The binder covers a patch of strands and loops on a cupin domain-containing protein from Pseudomonadota, a surface that includes two tyrosines, a proline and a glutamate. Nobody has measured binding here: every structure and effect comes from computational prediction.

Target sequence: MPIHTLHFAPAACAPNHPRWPVILYLGAIPADEDAARAFETRFAAHGWQGGWRGEVYPYVHYHAHAHEVLGVARGRARLRLGAEAGRTVEVGPGDGILLPAGTAHQCLSATADFEVVAAYPPGQSPDLQTAPATEAQRRAIADLPAPPTDPLLGTGGAVAAHWAGHPPVSAGSGKLATLSRERLS

Starting binder: MPQGRFPETFLDEREFIARREDGPRTAKRIARLYLATAPHGITWPRVGVRVPDDPDIAPTYYNLDGVKTEEEAKRKMPDANARFSRDHGLVLLN

Predicted starting complex, target first:
């Protein structure tokens, strides 16, 4: 399973995360007729909670008090991650997207059947933020701990590799502009 | 934060004619303008585009950005249709 990281600088409309990248898990769930159930089972097995099924919101938003994992259950979408400091990615069934707190995201376009499964670390509930972050919100984002488990890989995993250590700064991440599934096939 | 499908209010519908780049067959395309309601009462205009005569082409929503009025949203429906055409290898005829 290819795993990619995207670091985003602060944007005017959203803070993004000061240290941790977005993590993309390409094809985390193999071709399976019930990817939604598979994501729900996998997230719950690794202690991630509060699962919901739905769409990604069409406007720029972020969460100051929660990390968020999305699993694409059906359909395809073009998502903007990181606002003006970020990238547009195309996602499809079986893809996982791990958003550290503060990360701007929005759906630009999607097939009518597009559906994600979402989950959160224990004790975290997503607040809806659509305005530039206050100083208190930036502190809350920076101070929110890394979860003990990766939502897809469990103990160790990509979270341990990329959120608990010193994340890479910029240059290697520049290649991540090319992570659409269409380009990977 | 995802949460079911957003409620939508239908605002307008337009027909366009397109053909596939790789053949002569034309197909009717239908664009519908909606006002979607996200949680906390935030509303957002979006255009759904579909090709009713070709079930292999998935209907797609395009979220409109920077639109302040229904009339602006209606004027942007051709742009969404053009994006749909590029995404699916279609040529607009009107």
């Amino acid at each position: 399973m290819p795993i990619h990281t995207l670091h985003f600088a602060p944007a005017a409309c959203a803070p993004n995360h000061p240290r941790w990248p977005v993590i993309l898990y390409l094809g985390a769930i193999p071709a399976d007729e019930d990817a939604a159930r598979a994501f729900e089972t996998r997230f719950a097995a690794h202690g991630w909670q509060g699962g919901w099924r739905g769409e990604v919101y069409p406007y720029v938003h972020y969460h100051a008090h929660a990390h968020e994992v999305l699993g694409v259950a059906r359909g395809r979408a073009r998502l903007r991650l990181g606002a003006e400091a970020g990238r547009t990615v195309e996602v499809g069934p079986g893809d996982g997207i791990l958003l550290p707190a503060g990360t701007a995201h929005q759906c630009l376009s999607a097939t009518a059947d597009f559906e994600v499964v979402a989950a959160y670390p224990p004790g975290q509930s997503p607040d809806l933020q659509t305005a530039p972050a206050t100083e208190a919100q930036r502190r809350a984002i920076a101070d929110l701990p890394a979860p003990p488990t990766d939502p897809l890989l469990g103990t160790g995993g990509a979270v341990a590799a990329h959120w608990a250590g010193h994340p890479p700064v910029s240059a290697g991440s520049g290649k991540l502009a090319t992570l659409s599934r269409e380009r990977l096939s | 934060m995802p949460q079911g499908r957003f409620p939508e209010t239908f605002l307008d519908e337009r027909e366009f004619i397109a053909r596939r780049e790789d053949g002569p067959r034309t197909a009717k395309r239908i664009a519908r303008l909606y006002l979607a309601t996200a949680p906390h009462g935030i509303t957002w205009p979006r255009v759904g585009v579909r090709v009713p005569d070709d079930p292999d082409i998935a209907p797609t929503y395009y979220n409109l950005d920077g639109v302040k009025t229904e009339e602006e949203a209606k004027r942007k429906m051709p742009d969404a249709n053009a994006r749909f055409s590029r995404d699916h290898g279609l040529v607009l005829l009107n």

Each mutant is compared with the parent, the best design up to that point. All replacements are in the binder.

## Mutant 1

Problem: What does Y62V+R83L do?

Solution: It is predicted to be severely damaging. In the parent, strand residue Y62 rests against target S109, while helix residue R83 only grazes the target. Losing the ring may matter, but the mutant cannot be placed reliably.

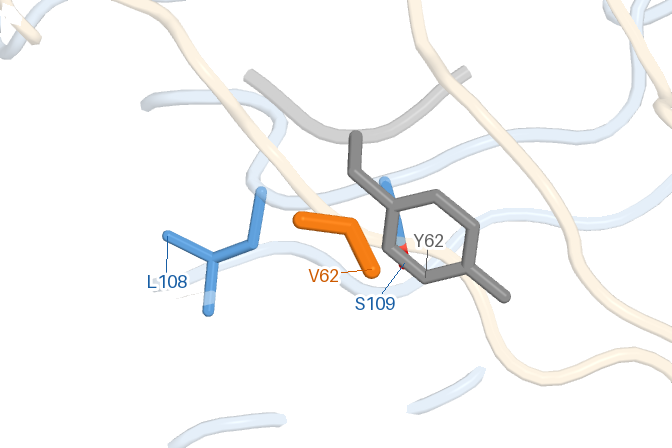
Y62V overlaid on the parent's pose near target L108 and S109, with the old side chain gray, the new orange and target residues blue. Here and below, any dashes link polar atoms that lie close in one sampled model; the text follows the consensus of the predictions, so the two can differ.

## Mutant 2

Problem: How does A38D+D54F fare?

Solution: It is predicted to be beneficial and becomes the parent. Strand residue A38 simply touched target Y59; aspartate hydrogen-bonds to it and also reaches Y57. Binder H40 and D65 gain hydrogen bonds to target Y57 and Q106. F54 makes no lasting contact, so D38 is the likelier contributor.

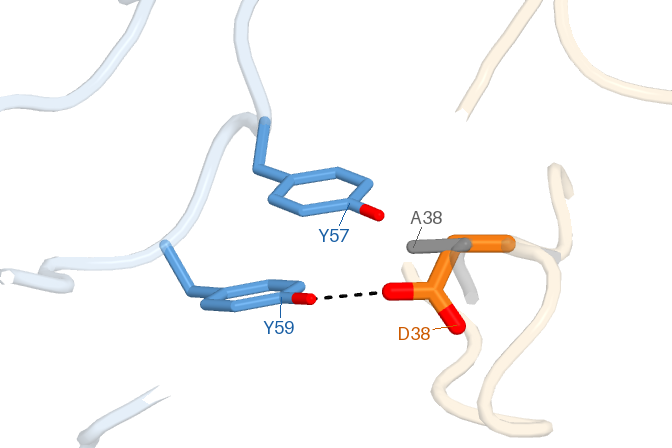
A38D with target Y57 and Y59.

## Mutant 3

Problem: What follows from F6I+H40F+R83L?

Solution: A weaker binder is expected. In the loops, I6 loses the old ring's contact with target Y57, and F40 cannot make histidine's hydrogen bond to it. These losses may outweigh removing R83's positive charge from beside target R78.

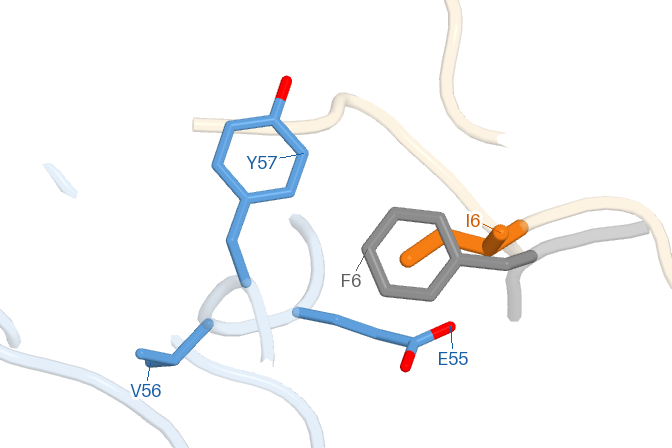
F6I with target E55, V56 and Y57.

## Mutant 4

Problem: What is the effect of P2K+Y61F+R83E?

Solution: It is predicted to be neutral, and the parent stays. E83 and binder D87 form salt bridges with target R78, while loop residue K2 loses proline's contact with Y57. F61 keeps its strand's backbone hydrogen bond to target A110, suggesting the hydroxyl is dispensable.

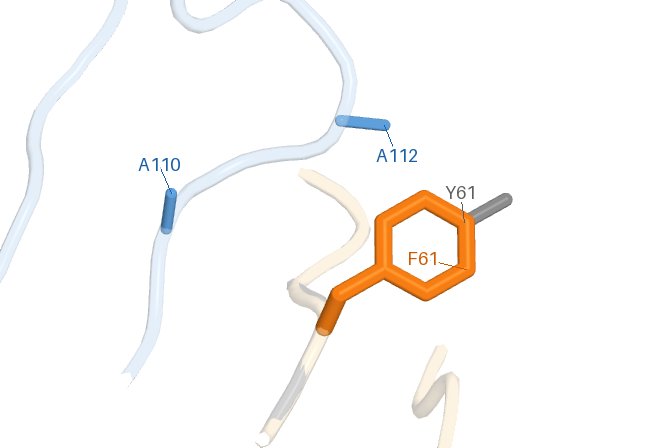
Y61F with target A110 and A112.

## Mutant 5

Problem: How does Q3L+D65N+R83M compare?

Solution: It is a much poorer predicted binder. Loop residue 65 trades target Y59 and Q106 for P58, hydrogen-bonding to its backbone. M83 leaves target R78, and position 3 remains peripheral. These shifts do not readily explain so large a drop.

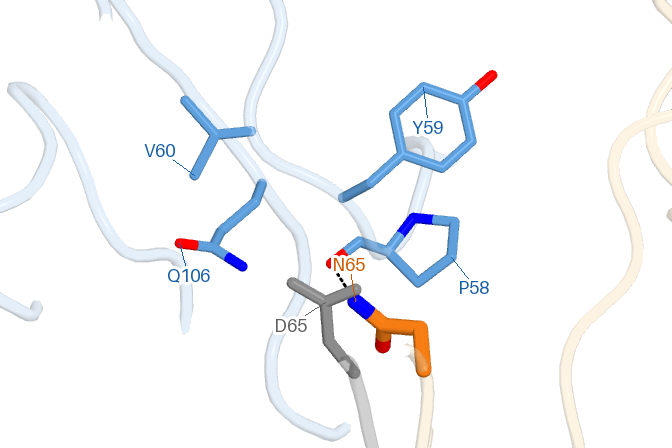
D65N with target P58, Y59, V60 and Q106.

## Mutant 6

Problem: What does R5K+R83E change?

Solution: It is predicted to be tolerated, without gain, and is not kept. Loop residue K5 skims target E55 and A112 as arginine did. The salt bridges to target R78 reappear, apparently insufficient to improve the design.

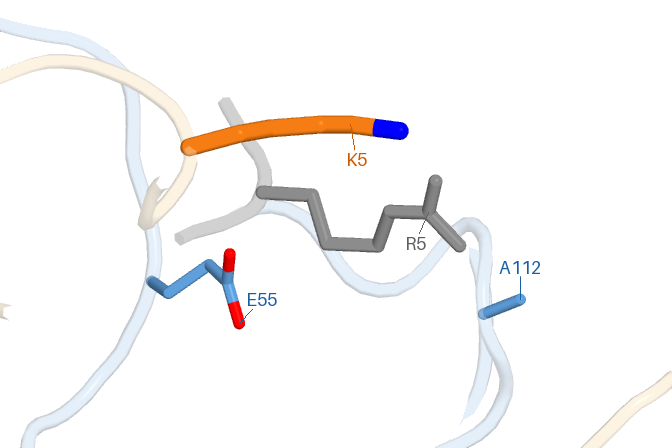
R5K with target E55 and A112.

## Mutant 7

Problem: Where does P39I+Y61N+R83L lead?

Solution: A far weaker binder is expected. Positions 39 and 61 keep their contacts, L83 leaves target R78, and binder D65 loses its hydrogen bond to Q106. Removing a loop proline and a strand aromatic might unsettle the fold, which contacts alone would not reveal.

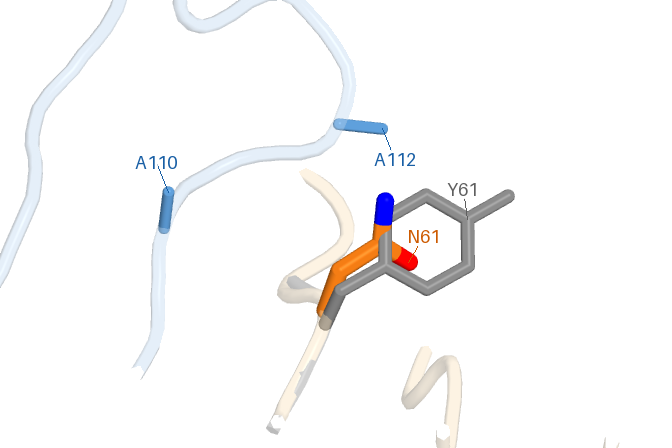
Y61N with target A110 and A112.

## Mutant 8

Problem: What comes of D38L+R46T+T60Q?

Solution: The combination is predicted to be strongly deleterious, with no dependable binding arrangement. Leucine cannot reproduce D38's hydrogen bond to target Y59, nor threonine R46's salt bridge to E55. T60, which lay against target T111, changes too, so the cause cannot be assigned.

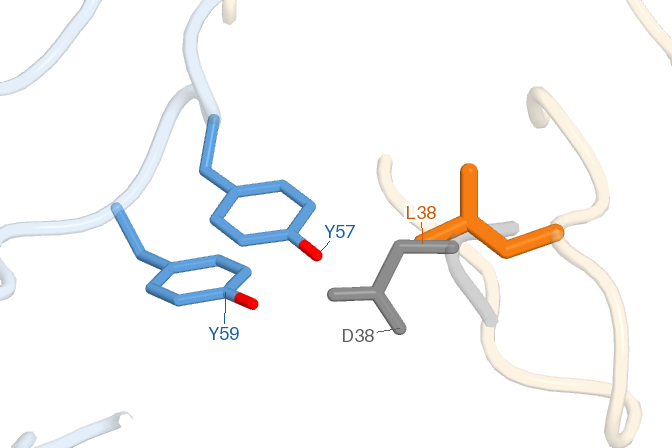
D38L overlaid on the parent's pose near target Y57 and Y59.

## Mutant 9

Problem: How does D12Y+D38A+N81A perform?

Solution: It is a poorer predicted binder. Alanine at 38 still touches target Y57 but loses Y59 and its hydrogen bond. Positions 12 and 81 lie outside the interface, which points to the aspartate without isolating it.

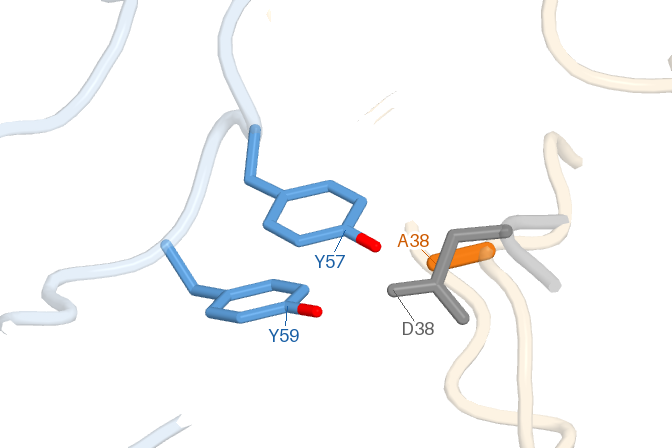
D38A with target Y57 and Y59.

## Mutant 10

Problem: What happens with G4Y+Y61R+N63H?

Solution: This is predicted to be damaging. Strand residue H63 keeps backbone pairing with target L108 but loses asparagine's hydrogen bond to the C107 backbone, and binder D65 loses its bond to Q106. R61 preserves its contacts. Loop residue Y4 engages target W52 and R53, seemingly without compensating.

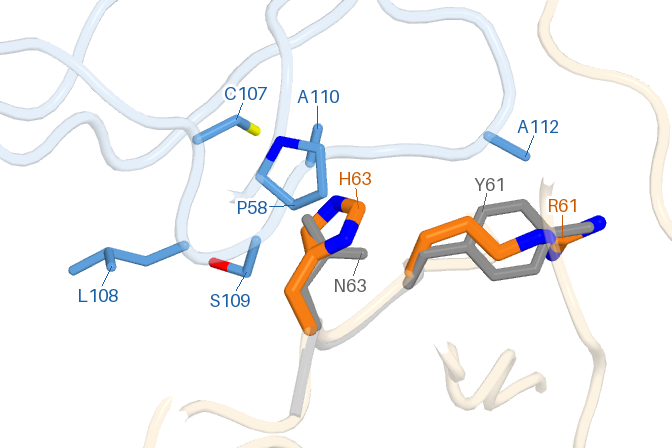
N63H and Y61R with target P58, C107, L108, S109, A110 and A112.

## Mutant 11

Problem: What does M1K+T60V+Y62Q bring?

Solution: It is expected to be a much weaker binder, and its placement is uncertain. In the parent, M1, T60 and Y62 touch target W52, T111 and S109, respectively. Y62 is again replaced, raising suspicion that its ring matters.

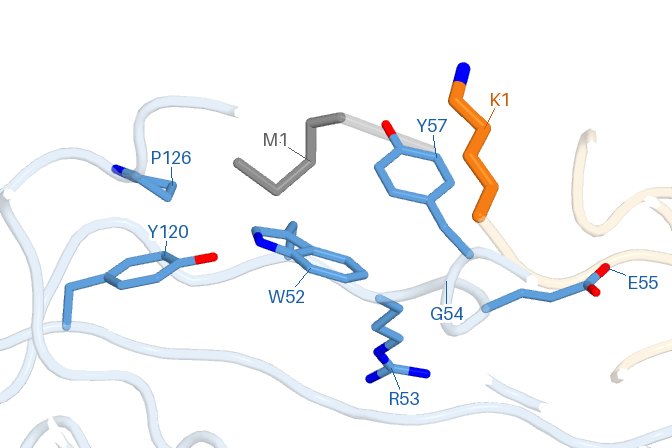
M1K overlaid on the parent's pose near target W52, Y57 and neighboring residues.

## Mutant 12

Problem: What results from E21A+D65W+R83E?

Solution: It is predicted to be advantageous and becomes the parent. W65 gives up the hydrogen bond to target Q106 and lies against P58 and Y59, rings that suit a broad aromatic partner. E83 and D87 pair with target R78, while A21 is outside the interface. Since earlier E83 mutants were neutral, tryptophan plausibly drives the gain.

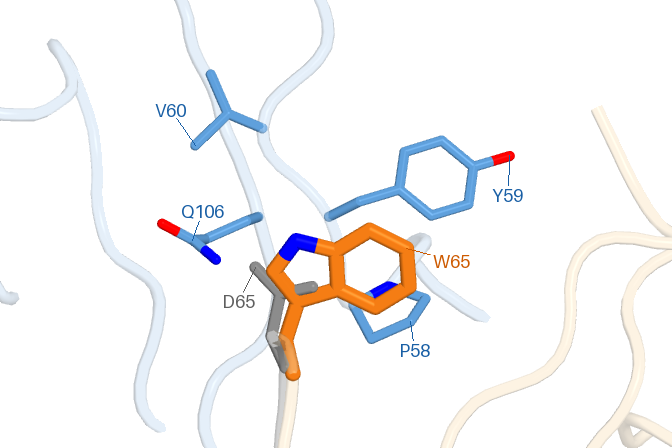
D65W with target P58, Y59, V60 and Q106.

## Mutant 13

Problem: How does H40F+W44M+Y62L turn out?

Solution: It is predicted to be highly deleterious. F40 loses the hydrogen bond to target Y57, and L62 only brushes the target strand. Strand residue M44 retains target P58 and adds Y59, but binder W65 loses P58. Smaller side chains at 44 and 62 may support the interface less well.

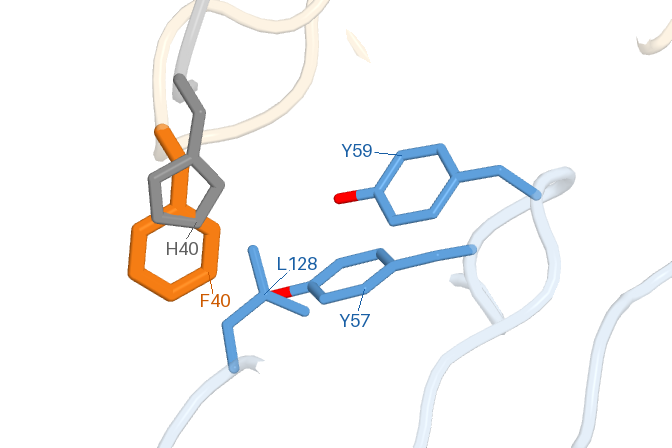
H40F with target Y57, Y59 and L128.

## Mutant 14

Problem: What does F6L+Y61N do?

Solution: The result is a poorer predicted binder. Both positions keep their backbone hydrogen bonds, but L6 loses target V56 and Y57, and N61 loses A112. Binder H40's bond to Y57 also disappears. As with isoleucine, an aliphatic residue at 6 seems to lack the ring's reach.

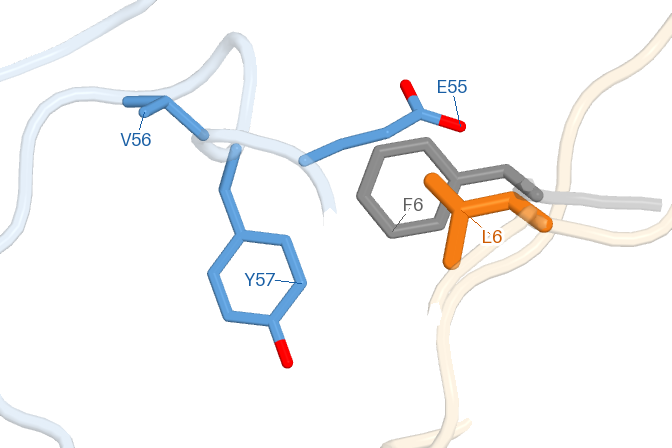
F6L with target E55, V56 and Y57.

## Mutant 15

Problem: How does R5K+A18V+R29L compare?

Solution: A stronger binder is expected, and it becomes the parent. K5 now lies against target E55 and hydrogen-bonds to the A112 backbone. V18 and L29 make no lasting target contact but might stabilize their strands. R5K appeared in a neutral mutant earlier, so credit is uncertain.

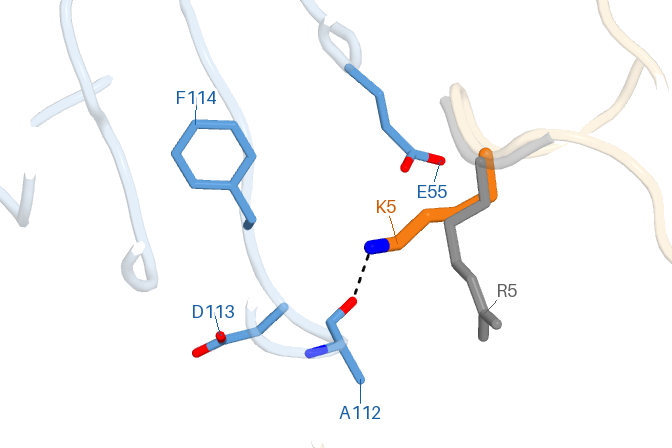
R5K with target E55, A112, D113 and F114.

## Mutant 16

Problem: What is the effect of N63S+E83D?

Solution: It is predicted to be deleterious. S63 keeps backbone pairing with target L108 but loses P58 and the hydrogen bond to C107. D83 no longer pairs with target R78. Both side chains are probably too short.

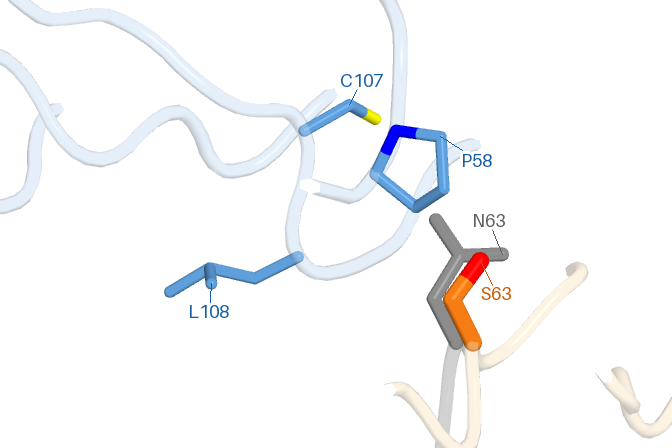
N63S with target P58, C107 and L108.

## Mutant 17

Problem: What follows from D38E+E83Y?

Solution: It is a far poorer predicted binder. E38 retains the hydrogen bond to target Y59, but the salt bridges from binder 83 and 87 to R78 vanish, and T60 loses target T111. The lost charge pairing may contribute, though its earlier arrival brought no gain, and the longer glutamate may also fit less well.

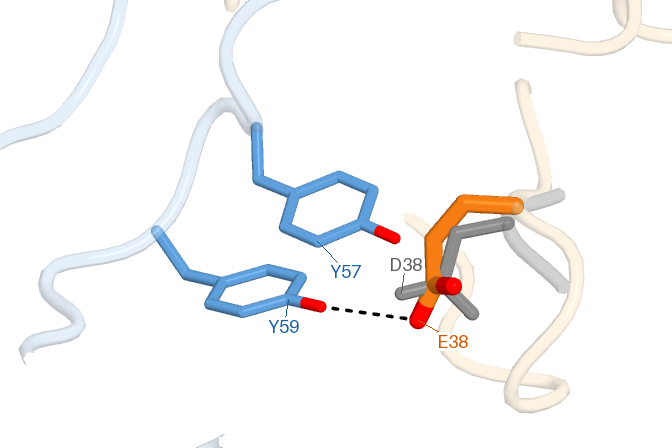
D38E with target Y57 and Y59.

## What the target wants

Mutant 15 is the best design overall, a far better predicted binder than the start, with a confidently modelled interface. It carries R5K+A18V+E21A+R29L+A38D+D54F+D65W+R83E.

Final binder: MPQGKFPETFLDEREFIVRRADGPRTAKLIARLYLATDPHGITWPRVGVRVPDFPDIAPTYYNLWGVKTEEEAKRKMPDANAEFSRDHGLVLLN

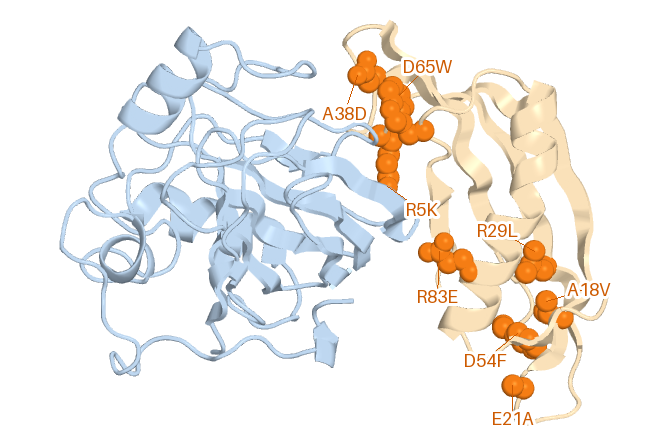
The final complex, with the target pale blue, the binder pale orange and side chains that differ from the start as orange spheres.

Because replacements came in groups, individual preferences are inferences. The predictions favor backbone pairing of binder P59, Y61 and N63 with target A112, A110 and L108. Along that stretch they favor threonine at 60, an aromatic at 61, tyrosine at 62 and asparagine at 63, whose amide reaches the target C107 backbone.

Around target Y57, P58 and Y59, they favor hydrogen-bonding partners at binder 38 (aspartate) and 40 (histidine), with hydrophobic cover from F6, I42, W44 and W65. At the edges, binder K5 and R46 suit target E55, and binder E83 and D87 complement target R78.

The predictions argue against shrinking the aromatics at 6 and 62, removing hydrogen-bonding groups at 38 and 40, changing N63, or placing a hydrophobic residue at 83.